Engineer: The target is a gamma-glutamylcyclotransferase AIG2-like domain-containing protein from Cyanophyceae. Its site combines a helical, partly aromatic patch, neighbouring loops and a cluster of acidic residues. Our design is a 72-residue minibinder.

Target sequence: MEVFVYGTLKPKESNYSAYCAGKVINSKTVYTRGHLYHLTALGYPGLTEGEGWVKGILLTFNADYDLGLLDGLEDYQPGRDAEENEYQRRRIPIYNLERELIGEAWGYMMTPAKIAFHGGIWLPSGWWTSSDRE

Starting binder: QSPQEEFAEHARQRIPLQAIMRPLFRETKALDRRLEAIRGKENSPEGIALKRAMAVVAAKAAVVGKKRRALR

This is the structural model for those sequences.
């Protein structure tokens, strides 16, 4: 099972150890399409749909990994109205470093309304780090 | 402590704050729709009242946001 991560779940970020370490069998740097924001009120990022390029890490988890752990962190419930979830889990396109489509993965998305509500600042680089406070 | 116990403790700390945040977000969207419905009349008495209501909701959301940021 593959998940695109772009925030605190990336290797070297605060949530990797608790949620990912020891359960990831492969990781690689990839792109998806969209717009990336730093949420100033919360201190972590959000990803919207869009025509931009966003860089992140494709994590391949072992087959028995409980995706419900990530859903809990991201405040996603599959039966709950999308506007009641902080993030919405979606299948998103994955591109290699040459920007060629190579597949799909899970990703946690936000609506533009939620980005604005949390004081989001657009990150034109398409790459977020906890040390990069824009 | 197991990963499951850490996850449960993290959720216990976040759940009340998320429960407060959701109605604030709903109210913000409702106020935005009302303000959009009076486009061109934002300086009317209704427009001024809507902008003030939005500022109150934003202030409440900022307090909750600071508490959530401290828990990350």
């Amino acid at each position: 099972m593959e998940v695109f991560v772009y925030g605190t779940l990336k290797p070297k970020e605060s949530n990797y150890s608790a949620y990912c370490a020891g359960k990831v069998i492969n990781s690689k740097t990839v792109y998806t399409r969209g717009h990336l924001y730093h949420l100033t009120a919360l201190g972590y990022p959000g990803l919207t749909e869009g025509e931009g390029w966003v860089k992140g890490i494709l994590l391949t988890f072992n087959a028995d990994y409980d995706l419900g752990l990530l859903d809990g962190l991201e405040d996603y419930q599959p039966g709950r109205d999308a506007e009641e979830n902080e993030y919405q889990r979606r299948r998103i396109p994955i591109y290699n470093l040459e920007r060629e489509l190579i597949g799909e993965a899970w990703g946690y998305m936000m609506t533009p309304a939620k980005i604005a509500f949390h004081g989001g600042i657009w990150l034109p680089s398409g790459w977020w780090t906890s040390s990069d406070r824009e | 402590q197991s990963p499951q116990e850490e996850f449960a403790e993290h959720a216990r700390q976040r759940i009340p704050l998320q429960a407060i945040m959701r109605p604030l977000f709903r109210e913000t969207k409702a106020l935005d729709r009302r303000l959009e419905a009076i486009r061109g009349k934002e300086n009317s008495p209704e427009g001024i009242a809507l902008k003030r209501a939005m500022a109150v909701v934003a202030a409440k959301a900022a307090v909750v946001g600071k508490k959530r940021r401290a828990l990350r």

Analyst: Every structure here is computed, and every verdict on binding comes from a prediction of the interface, not a measurement. Each mutant is compared with the reference, the best design so far.

Engineer: What does T28W do in the binder's first helix?

Analyst: Predicted affinity increases greatly, and this mutant becomes the reference. Threonine touches only the target's F117, while tryptophan also reaches A113 and A116. Its broad ring probably buries more of that nonpolar helix surface.

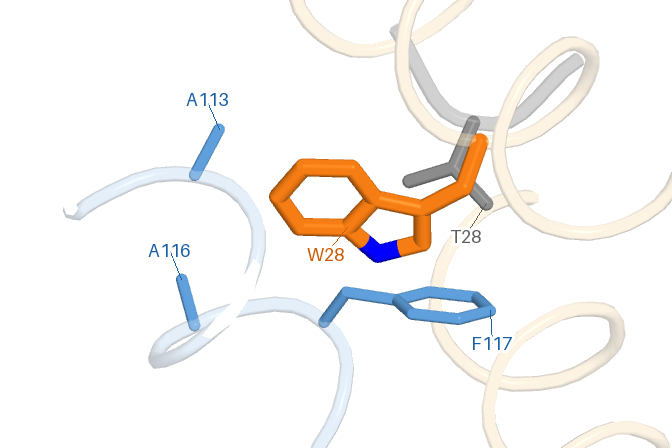
T28W beside target A113, A116 and F117, with the old side chain gray, the new one orange and target residues blue. The close-ups each come from a single predicted structure, whose polar contacts are dashed; the description keeps to bonds found in a majority of the models.

Engineer: And W28I at the same position?

Analyst: It ranks far lower, so tryptophan stays. The model cannot place this binder reliably. Isoleucine is hydrophobic too, but presumably too short to cover target A113, A116 and F117.

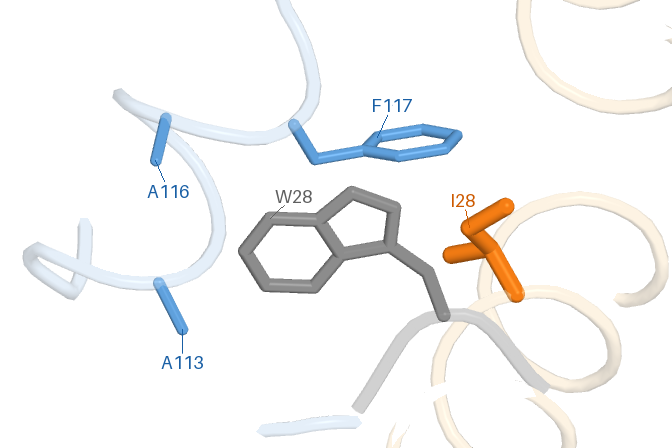
W28I with target A113, A116 and F117.

Engineer: What about Q18H, earlier in that helix?

Analyst: The ranking is about the same, and the edit is not kept. Histidine still meets target D75 but lacks glutamine's hydrogen bond to it, suggesting that bond is dispensable.

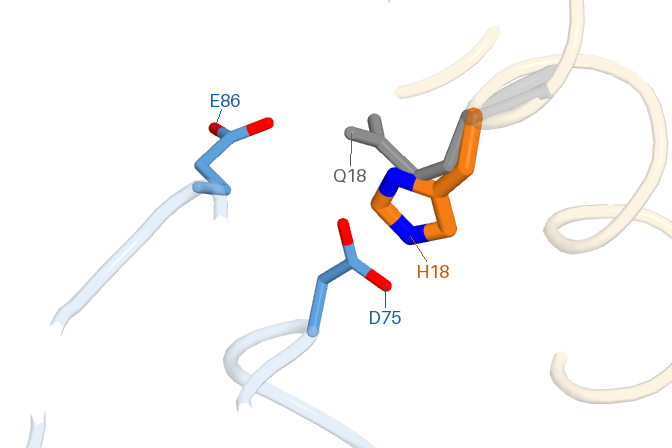
Q18H near target D75 and E86.

Engineer: How does F25I fare?

Analyst: By the model, it is far less likely to bind, and phenylalanine stays. That first-helix ring lies against target E83, A113, K114 and F117. The mutant has no dependable predicted arrangement; isoleucine may be unable to fill the same space.

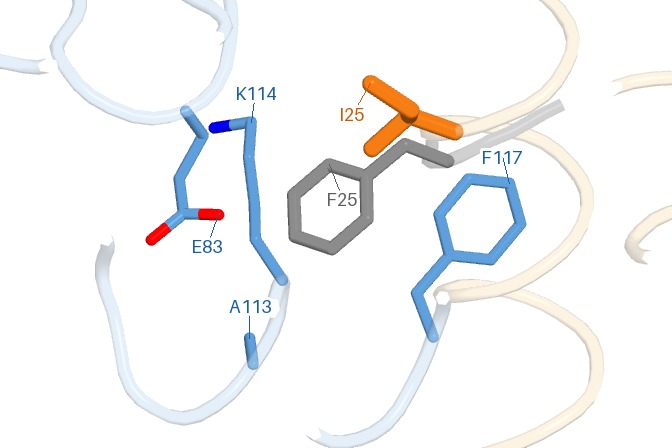
F25I among target E83, A113, K114 and F117.

Engineer: In the second helix, what about K66I?

Analyst: Predicted affinity hardly moves, so the reference stands. Isoleucine rests on target A41, which lysine only grazes. Elsewhere, binder R68 loses its polar links to target Y44 and E86, so gains and losses may cancel.

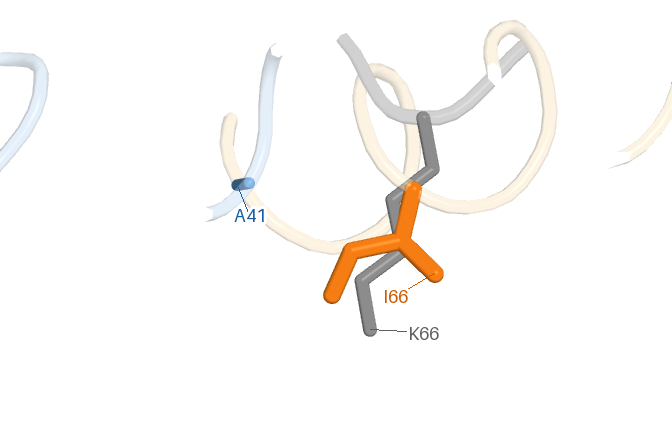
K66I beside target A41.

Engineer: And L24S in the first helix?

Analyst: It ranks lower and is dropped. Serine makes more contact with target F117 than leucine does, but binder M21 loses that ring, and binder R14 loses its hydrogen bond to target Y19. A hydroxyl may suit this nonpolar neighbourhood poorly.

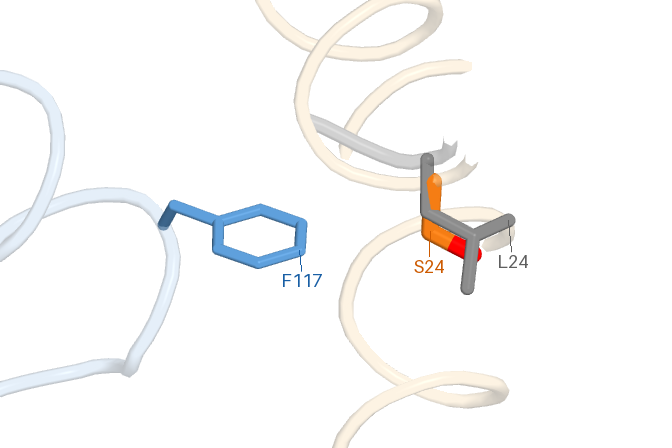
L24S beside target F117.

Engineer: What happens with G65I in the second helix?

Analyst: Predicted affinity decreases, so glycine remains. Isoleucine presses against target loop residues A41 and L42, which glycine just skims, yet binder M21 loses target F117 and H118. The added bulk may shift how the binder sits.

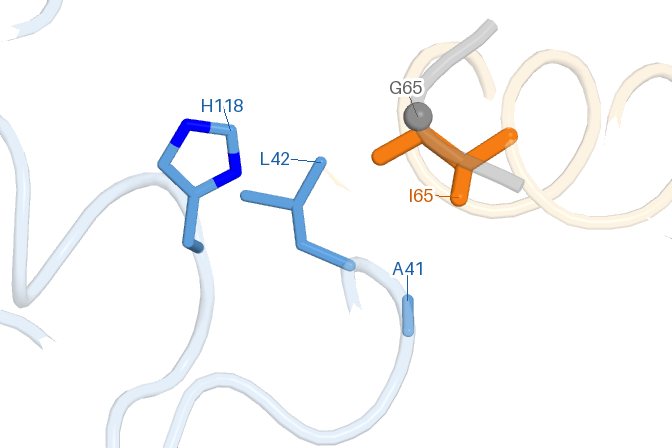
G65I with target A41, L42 and H118.

Engineer: How about W28V+A61R, one edit in each helix?

Analyst: The pair ranks far lower and is discarded. Both original residues touch target F117, and the mutant yields no trustworthy complex. Losing the ring or crowding the patch with a long, charged side chain could each be responsible.

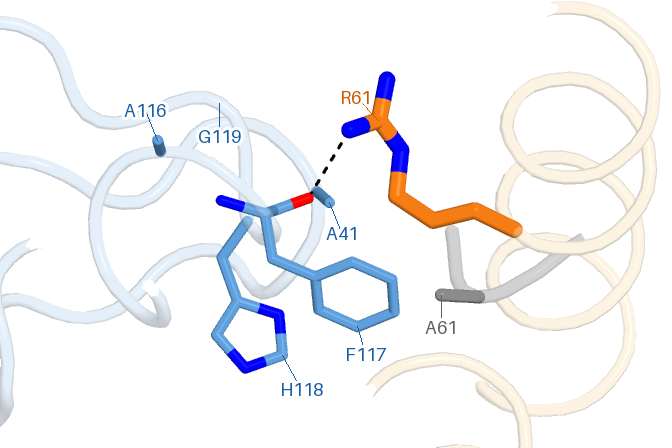
A61R with target A41, A116, F117 and H118.

Engineer: And R14H+M21V+R69N?

Analyst: Predicted affinity decreases sharply, and none is kept. Binder H14 lacks arginine's hydrogen bond to target Y19, and binder V21 retains target F117 but not H118. Binder N69 bonds to the backbone of target L42 while losing G43. All these side chains are shorter, so lost reach is plausible, though no single edit can be blamed.

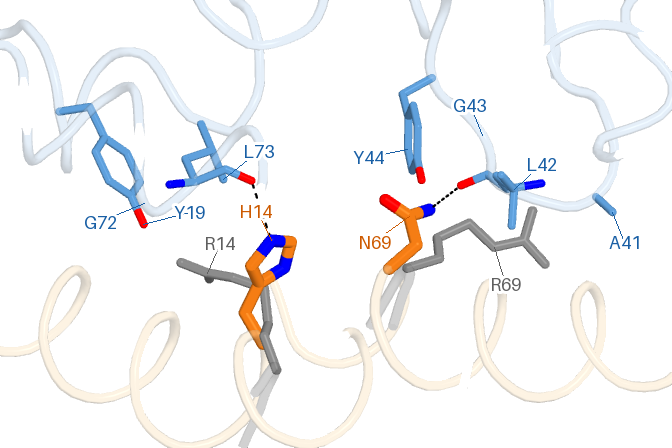
R69N and R14H with target Y19, L42, G43, G72 and L73.

Engineer: What does R22Q+A58V+R69W give?

Analyst: A mutant much less likely to bind, by the model, so the reference holds. Binder Q22 cannot form arginine's salt bridge to target D75. Binder W69 trades target L42 and G43 for T8 and Y44, while binder position 58 still only brushes target F117. Removing positive charge near an acidic site may hurt, but the effects are not separated.

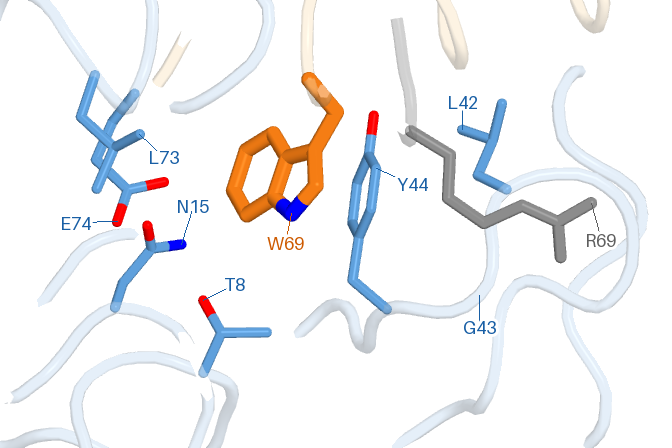
R69W among target T8, L42, G43 and Y44.

Engineer: What about W28Y+K29R+R68K?

Analyst: It ranks higher and becomes the reference. Binder Y28 keeps only target F117, but binder R29 turns a glancing contact with target E83 into a salt bridge and reaches A113. Binder K68 preserves the hydrogen bond to target Y44 and the salt bridge to E86, and adds L42. Binder R72 also pairs with target E86. Better charge pairing may explain the gain, which belongs to the edits jointly.

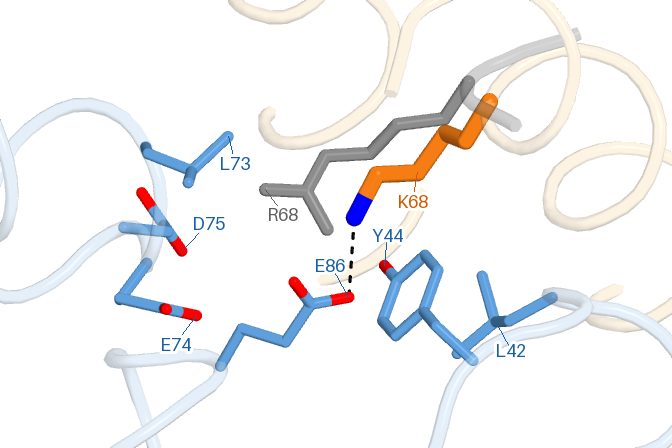
R68K with target L42, Y44 and E86.

Engineer: From there, how does Q18Y do?

Analyst: Predicted affinity decreases, and glutamine stays. Tyrosine swaps the hydrogen bond to target D75 for one to the L73 backbone and reaches E86. Meanwhile binder R72, in the terminal loop, loses target Y44, L73 and E74, perhaps displaced by the ring.

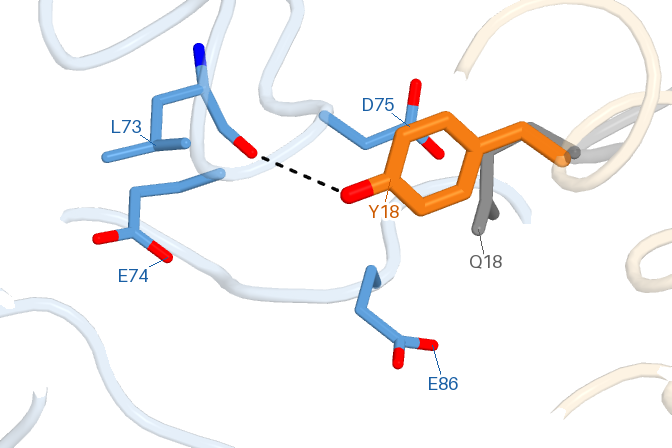
Q18Y near target L73, E74, D75 and E86.

Engineer: And R29K on its own?

Analyst: It ranks about level, so arginine remains. Lysine gives up target A113 but now forms the E83 salt bridge too. Either positive residue seems adequate, which suggests K29R alone does not account for the earlier gain.

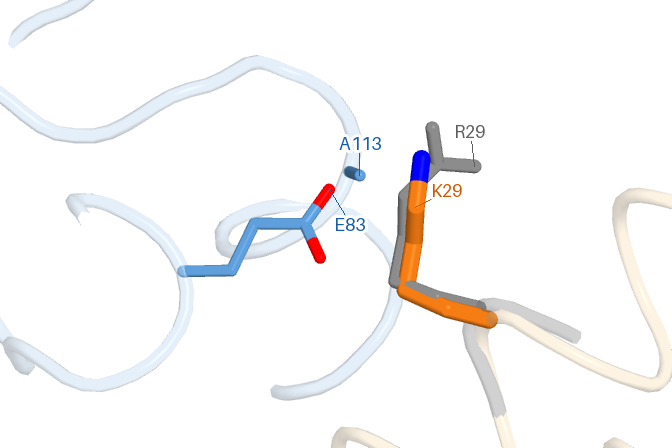
R29K beside target E83 and A113.

Engineer: What does G65W do?

Analyst: The model makes it far less likely to bind, and it is dropped. Tryptophan contacts target A41, L42 and F117 and hydrogen-bonds to H118. However, binder M21, K68 and R69 lose links to target H118, Y44 and G43, respectively. As with isoleucine, bulk in place of glycine appears to disturb other contacts.

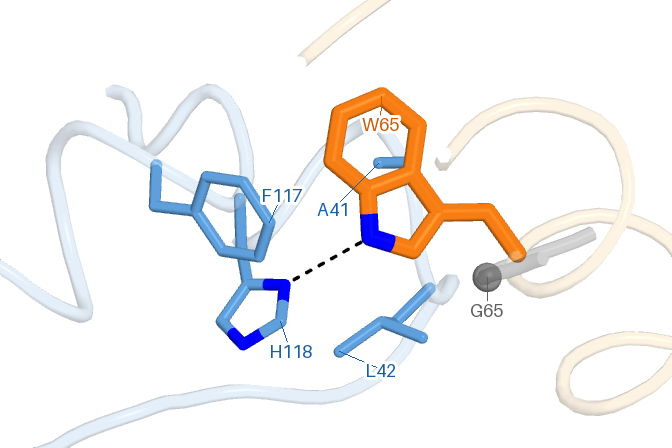
G65W among target A41, L42, F117 and H118.

Engineer: How about R22L+A62S?

Analyst: This mutant ranks lower and is set aside. Leucine touches target E83 and E84 but loses the D75 salt bridge, and nearby charge pairs rearrange. Binder position 62 scarcely meets target A41 either way. The lost charge is the likelier cause, though it is not isolated.

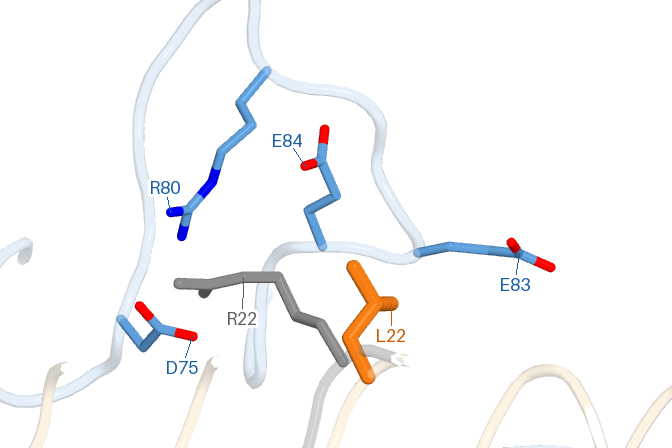
R22L with target D75, R80, E83 and E84.

Engineer: And F7A+Y28W, both in the first helix?

Analyst: Predicted affinity increases, making this the reference. Tryptophan again spans target A113, A116 and F117. Alanine keeps target Y19 but releases A18, while binder P3 settles against target S17 and A18. The wider ring plausibly helps, but either edit could contribute.

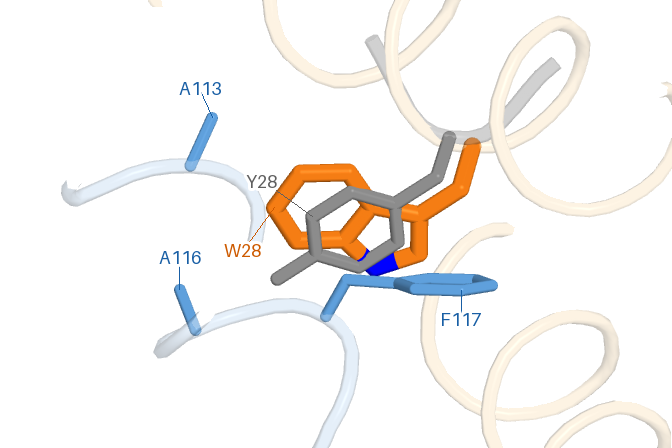
Y28W beside target A113, A116 and F117.

Engineer: What about F25Y+R72K?

Analyst: The ranking is essentially unchanged, and neither edit is adopted. Tyrosine retains target E83, K114 and F117, losing A113. Lysine keeps arginine's contacts, including salt bridges to target E74 and E86, and adds a backbone hydrogen bond to target R133. Preserving the ring and the charge seems sufficient.

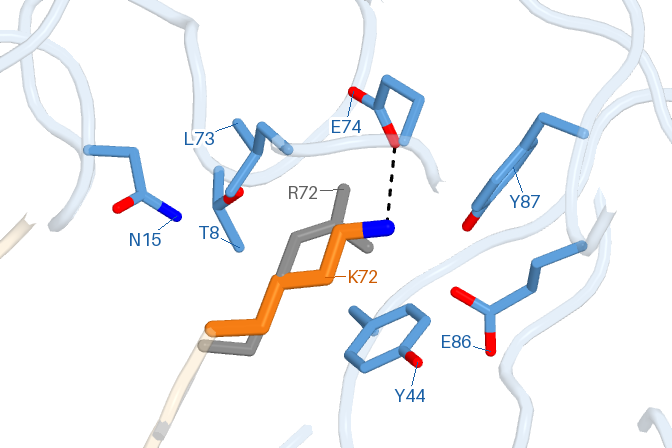
R72K with target Y44, L73, E74 and E86.

Engineer: Which design ranks highest overall?

Analyst: The one carrying F7A+T28W+K29R+R68K. It ranks far above the start, and its interface is predicted with confidence.

Final binder: QSPQEEAAEHARQRIPLQAIMRPLFREWRALDRRLEAIRGKENSPEGIALKRAMAVVAAKAAVVGKKKRALR

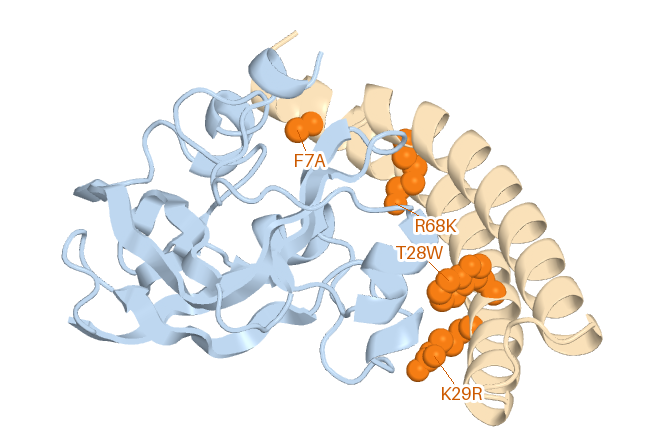
The final complex, with the target pale blue, the binder pale orange and side chains that differ from the start as orange spheres.

Engineer: So what does this target want from a binder?

Analyst: The predictions favor aromatic rings at binder positions 25 and 28, covering the target helix around A113 and F117. Phenylalanine or tyrosine serves at 25, and tryptophan reaches furthest at 28. Binder M21, L24 and A61 provide nonpolar surroundings.

They also favor positive side chains facing the target's acids: binder R22 at target D75, position 29 at target E83, position 68 at target E86, and position 72 at target E74 and E86. Lysine and arginine look similarly suitable at 29 and 72. Binder R69 lies along target L42 and G43, though its own contribution is unresolved.

The modelled results argue against short, branched residues at binder 25 or 28, serine at 24, tyrosine at 18 and, less certainly, losing the charge at 22. They favor keeping glycine at 65, where larger side chains gain local contacts at the expense of others.